# Mutating a minibinder against the toxin RelE

The target is the addiction module toxin RelE from Alteromonadales.

Target sequence: MTEKLKNKHVGTHFTVEHCDKAIDSFEDALVSVSPHKKKKTVTNAIIQLIDRLANGKRMSKENFPQEGNLPQGKGKFNAFKKIPVRAYCWLSTKHPNTYFISHYTYKDKQKLDKRDIDKVHANWNSKEK

Starting binder sequence: SARERLARFVERVMRERRGEFSPEQLRNLLELFREFRQASSAEAYARAKHELKAFLINNLGPNLYQDIRDL

This is the structural model for those sequences.
Amino acid sequence: MTEKLKNKHVGTHFTVEHCDKAIDSFEDALVSVSPHKKKKTVTNAIIQLIDRLANGKRMSKENFPQEGNLPQGKGKFNAFKKIPVRAYCWLSTKHPNTYFISHYTYKDKQKLDKRDIDKVHANWNSKEK
Amino acid sequence: SARERLARFVERVMRERRGEFSPEQLRNLLELFREFRQASSAEAYARAKHELKAFLINNLGPNLYQDIRDL
Repeated sequence: MTEKLKNKHVGTHFTVEHCDKAIDSFEDALVSVSPHKKKKTVTNAIIQLIDRLANGKRMSKENFPQEGNLPQGKGKFNAFKKIPVRAYCWLSTKHPNTYFISHYTYKDKQKLDKRDIDKVHANWNSKEK
Repeated sequence: SARERLARFVERVMRERRGEFSPEQLRNLLELFREFRQASSAEAYARAKHELKAFLINNLGPNLYQDIRDL
């Protein structure tokens, strides 16, 4: 069964909500995923990780590592990881029981990119300030 | 009480896991803990508890939720 990525995924413990243009960034990241049938596999795996987090389940370091720092010493952000796609997210302090997904990216290398950090910070400022 | 259990948890984190925080992150933790300890209304307590727990989860990892969810 193929699940569809929704703007909000409501679970038993958290809502996982996309920031502005985050779903657009997912479509952009999928362009580079090859072969074409892997796009469906990646999509389903990402949705499964989102639903697992939303239901308050344990997350593995392999699939949900901590990545970089949030602004103002407010913590760290995580990534949903399904090679070759990542989605960066953090737990909101302003919005109860809400994780925000900043954006998705196609990752052909392991290192956290400054462009991704800057984008997470911009989206964090938009949602938390 | 859950309030007392969360307080003891934070004290243990400060004692045993201090190195997992930058100086700025540790200052934020201490301020959030002070606000939690000093909250005098139900609304202030609920807000301070939520902010403290979210901060801890963001700094120490998402699985910390399992340890503090009922506090």

Every structure and effect described here comes from computational prediction, and none has been confirmed by experiment.

## Round 1: Tyr65 to Trp

What happens when Tyr65, in the binder's fourth helix, becomes the larger Trp?

Prediction: Computed binding goes down, and the parent sequence keeps Tyr. Both rings rest against the target's His13 and Phe14, so the extra bulk finds no new partner and may be harder to accommodate.

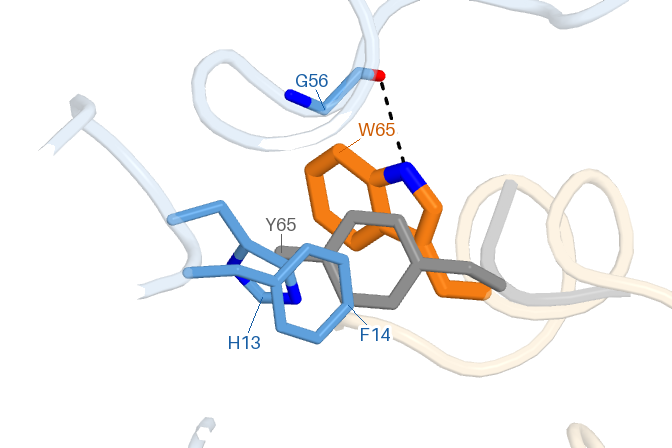
Tyr65 to Trp, with the old side chain in gray, the new one in orange, and target residues His13, Phe14 and Gly56 in blue. The close-ups each come from a single predicted structure, whose polar contacts are dashed; a bond that most other predictions lack is treated as absent in the text.

## Round 2: Asn63 to Lys

How does a long, positive Lys fare in place of Asn63 on the same helix?

Prediction: Computed binding goes down sharply, so Asn stays. Asn lies against the target's Arg58 and hydrogen bonds to the backbone of its Met59. Lys cannot be placed reliably, so any explanation is tentative, but it may forfeit that bond and be repelled by Arg58.

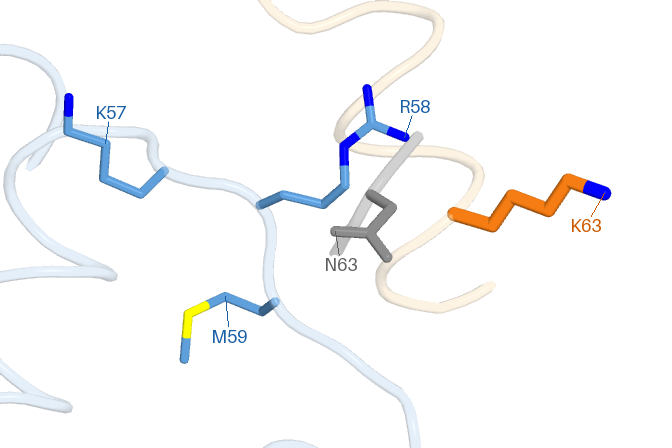
Asn63 to Lys, beside target residues Lys57, Arg58 and Met59.

## Round 3: Glu24 to Gln

Does it matter if Glu24, in the binder's second helix, becomes neutral Gln?

Prediction: Computed binding holds about level, and Glu remains. Gln keeps the contacts with target Gln72 and Gly73 and adds a hydrogen bond to the Gln72 backbone, to no evident benefit.

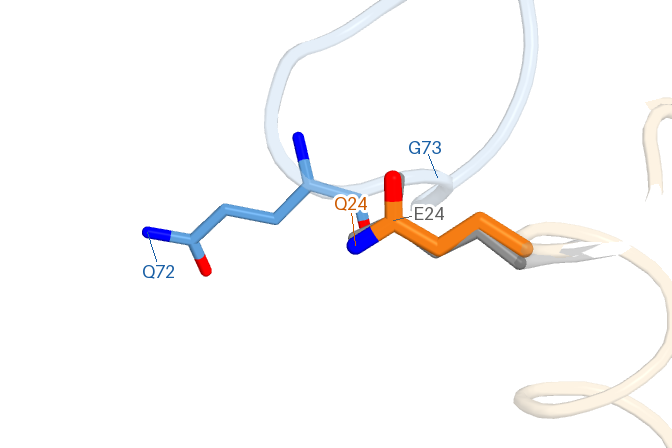
Glu24 to Gln, beside target residues Gln72 and Gly73.

## Round 4: Pro62 to Asn

What follows from exchanging Pro62, in the fourth helix, for Asn?

Prediction: Computed binding goes down a long way, and Pro is retained. Pro sits against the target's Phe64, while Asn touches both Phe64 and Met59, so the contacts alone do not explain the drop. A rigid, nonpolar ring may suit this greasy patch better than a polar amide.

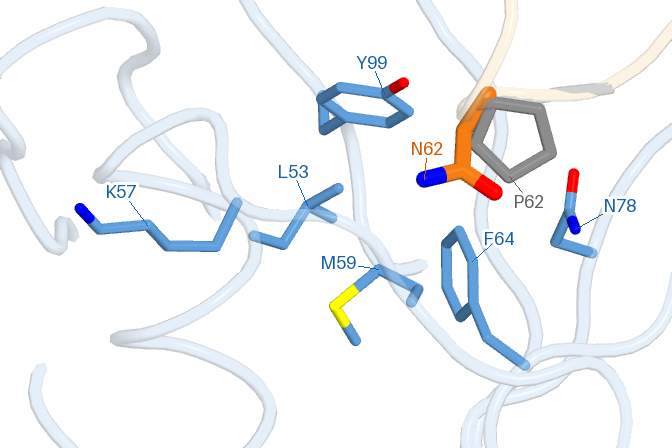
Pro62 to Asn, among target residues including Met59, Phe64 and Asn78.

## Round 5: Tyr65 to Phe

What if the binder's Tyr65 loses its hydroxyl to become Phe?

Prediction: Computed binding goes up, and Phe65 enters the parent sequence. The ring still meets target His13 and Phe14 and now reaches Gly56, while binder Arg69 settles against His13. A purely nonpolar ring seems to fit this surface more comfortably.

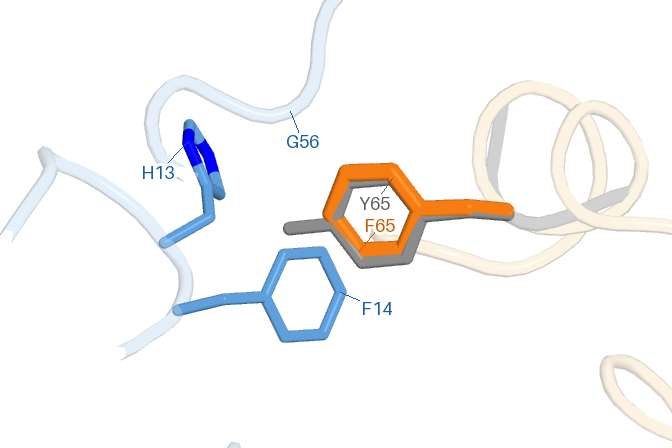
Tyr65 to Phe, with target residues His13, Phe14 and Gly56.

## Round 6: Gln25 to Ile

How does hydrophobic Ile compare with Gln25 in the second helix?

Prediction: There is little change in computed binding, so Gln stays. Either side chain leans on the target's Gly73, and a glycine offers little surface for a hydrophobic group to bury.

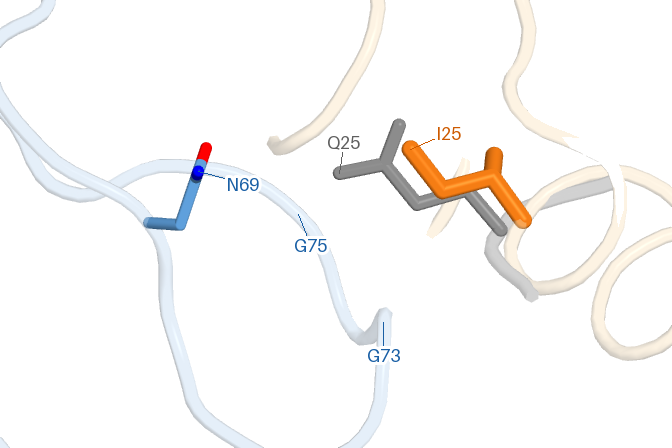
Gln25 to Ile, near target residues Asn69, Gly73 and Gly75.

## Round 7: Phe65 to Ile

What comes of trading the binder's aromatic Phe65 for branched Ile?

Prediction: Computed binding goes down steeply, and Phe is kept. Ile touches target His13 and Phe14 but misses Gly56. Elsewhere, binder Ala54 leaves target Leu91 and Thr93, and binder Asn58 loses its backbone hydrogen bond to target Gln66. New contacts form around target Gly75 and Lys76, suggesting that the binder sits differently without a flat ring here.

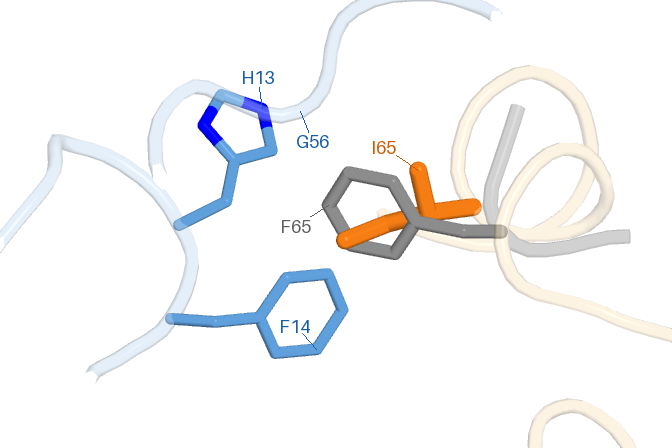
Phe65 to Ile, with target residues His13, Phe14 and Gly56.

## Round 8: Glu24 to Arg

What does reversing the charge of binder Glu24 with Arg do?

Prediction: Computed binding is essentially unchanged, and the mutation is set aside. Like Gln, Arg preserves the contacts with target Gln72 and Gly73 and adds a hydrogen bond to the Gln72 backbone. Charge appears to matter little beside these uncharged residues.

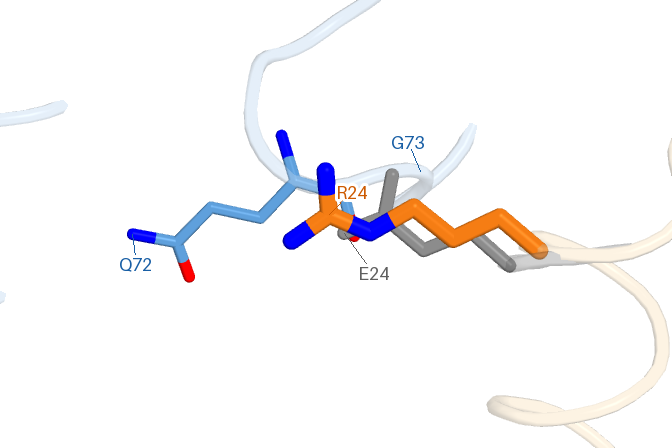
Glu24 to Arg, beside target residues Gln72 and Gly73.

## Round 9: Asn28 to Asp

What happens when Asn28, in the second helix, becomes the similarly sized Asp?

Prediction: Computed binding goes down, leaving Asn in place. Asn hydrogen bonds to the target backbone at Gln72 and Gly73, whereas Asp only grazes Gln72, perhaps because its side chain cannot donate a hydrogen bond. Despite new hydrogen bonds elsewhere, binder Glu24 and Phe55 also lose their hold on this target loop.

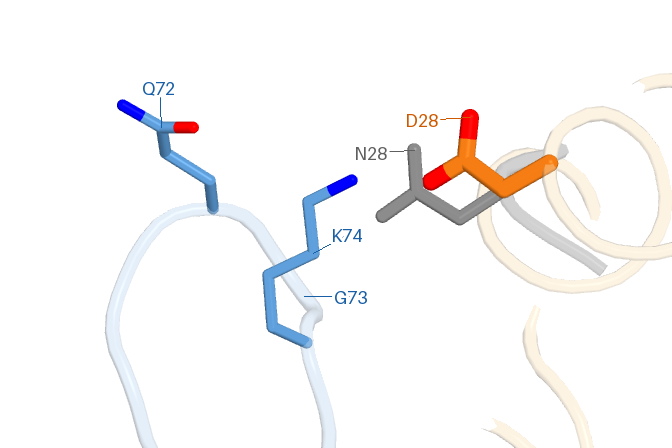
Asn28 to Asp, with target residues Gln72, Gly73 and Lys74.

## Round 10: Asn28 to Glu

How does the longer acid, Glu, fare at binder position 28?

Prediction: Computed binding stays about the same, and Asn is retained. Glu gives up the hydrogen bonds to target Gln72 and Gly73 but reaches Lys74 on that loop to form a salt bridge. The charge pair plausibly offsets the loss.

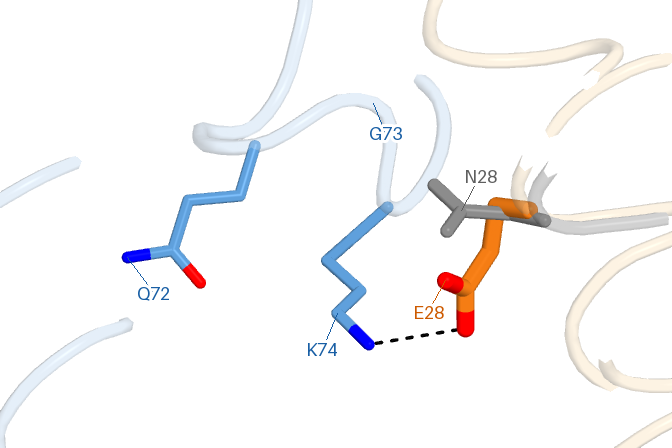
Asn28 to Glu, with target residues Gln72, Gly73 and Lys74.

## Round 11: Gln25 to Glu

What if the binder's Gln25 takes on a negative charge as Glu?

Prediction: This time computed binding goes up, and Glu25 is carried forward. It keeps the contact with target Gly73 and adds a salt bridge to target Lys76, which also gains hydrogen bonds with binder Asn59 and the backbone of binder Glu20. Pairing opposite charges is the likeliest source of the gain.

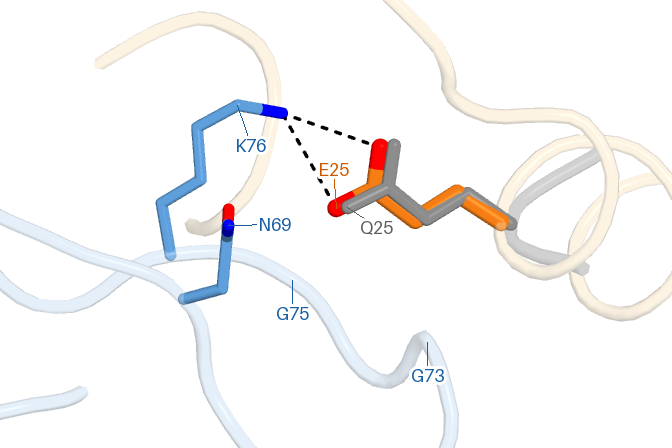
Gln25 to Glu, near target residues Asn69, Gly73, Gly75 and Lys76.

## Round 12: His50 to Gln

What is the effect of replacing His50, in the binder's third helix, with Gln?

Prediction: Computed binding hardly moves, so His stays. Both residues hydrogen bond to the backbone of target Thr93 and rest against its Pro96. The amide apparently does the same job as the ring.

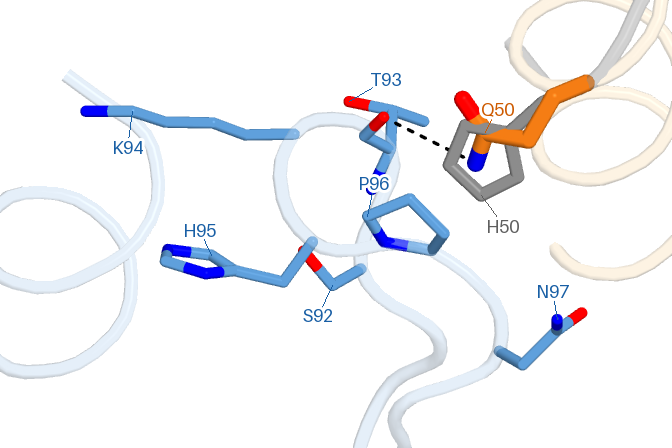
His50 to Gln, beside the target loop that includes Thr93 and Pro96.

## Round 13: Asn63 to Glu

How does the binder respond to a negative Glu in place of Asn63?

Prediction: Computed binding goes down by a wide margin, and Asn remains. Glu loses the hydrogen bond to the target's Met59 backbone and only brushes its Arg58 and Lys61. With both charges faring badly, the short reach and hydrogen bonding of Asn probably count for more than electrostatics.

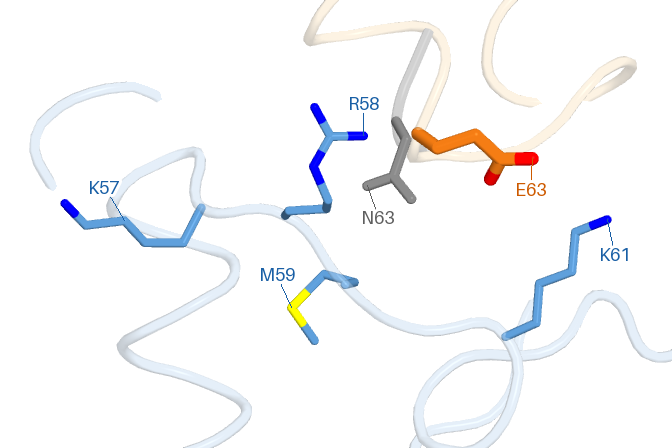
Asn63 to Glu, beside target residues Lys57, Arg58, Met59 and Lys61.

## Round 14: Asn28 to Asp

What does Asn28 to Asp do now that the parent sequence carries Glu25?

Prediction: Computed binding goes down again, now heavily, so Asn stays. Asp loses the hydrogen bonds to the target backbone and merely skims Gln72, Gly73 and Lys74, while binder Glu24 again parts from that loop. Crowding a short acid near binder Glu24 and Glu25 may deepen the penalty.

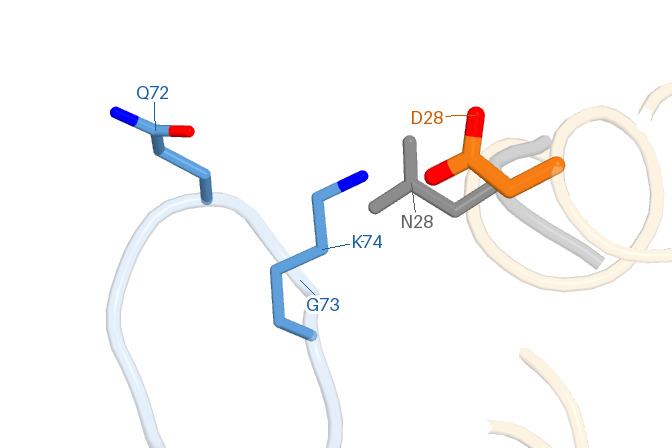
Asn28 to Asp, near target residues Gln72, Gly73 and Lys74.

## Round 15: Phe65 to Trp

How does Trp compare with Phe at binder position 65?

Prediction: With Trp, computed binding goes down, and Phe is kept. Both touch target His13, Phe14 and Gly56, so the contacts do not account for the difference. As in round 1, the double ring may simply be too bulky.

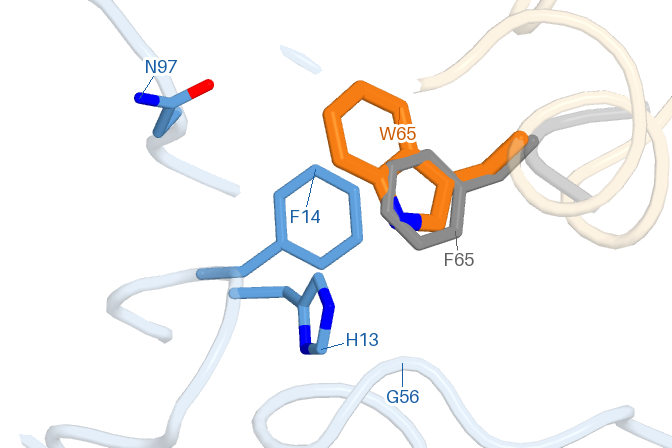
Phe65 to Trp, with target residues His13, Phe14, Gly56 and Asn97.

## Round 16: Asn59 to Val

What happens when Asn59, in the third helix, becomes nonpolar Val?

Prediction: Computed binding goes up, and Val59 joins the parent sequence. Its backbone still hydrogen bonds to target Gln66, but target Lys76 loses its bonds to this side chain and to the backbone of binder Glu20. No new contact appears, which leaves the gain unexplained.

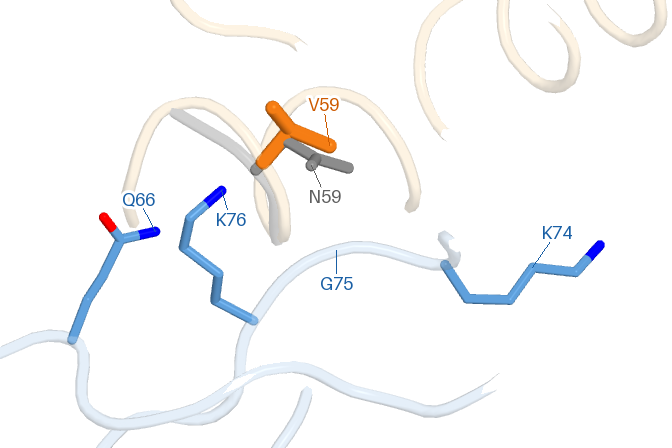
Asn59 to Val, near target residues Gln66, Lys74, Gly75 and Lys76.

## Gln25 to Glu, Asn59 to Val and Tyr65 to Phe together

The best design carries these three mutations, and its computed binding is far above that of the start.

Final sequence: SARERLARFVERVMRERRGEFSPEELRNLLELFREFRQASSAEAYARAKHELKAFLINVLGPNLFQDIRDL

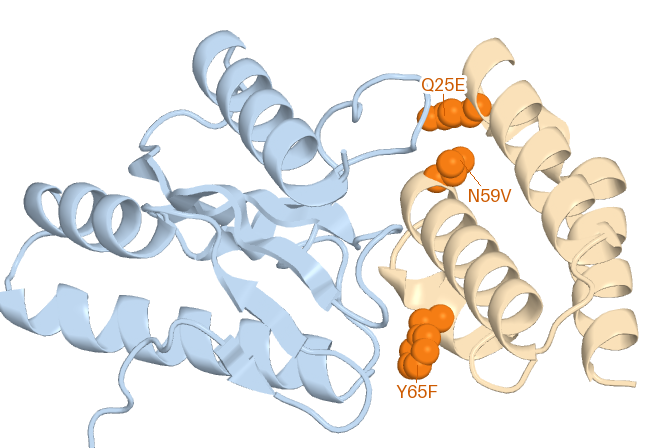
The final complex, with the target in pale blue, the binder in pale orange, and binder Glu25, Val59 and Phe65 as orange spheres.

## What RelE wants from a binder

On the binder's fourth helix, the predictions favor Pro62 against target Phe64, the short amide of Asn63 at the target's Met59 backbone, and a plain aromatic ring at position 65 against target His13, Phe14 and Gly56. They disfavor Asn at 62, Lys or Glu at 63, and Trp or especially Ile at 65.

On the second helix, they favor an acid at 25 to pair with target Lys76, and Asn28 to hydrogen bond with the target backbone at Gln72 and Gly73. Glu is tolerated at 28, but Asp lowers computed binding. Position 24 accepts Glu, Gln or Arg.

On the third helix, His and Gln serve about equally at 50, and Val is preferred to Asn at 59. Binder Ala54, Ile57 and Asn58 gather around target Leu91 in the modelled complex, but their preferences remain untested.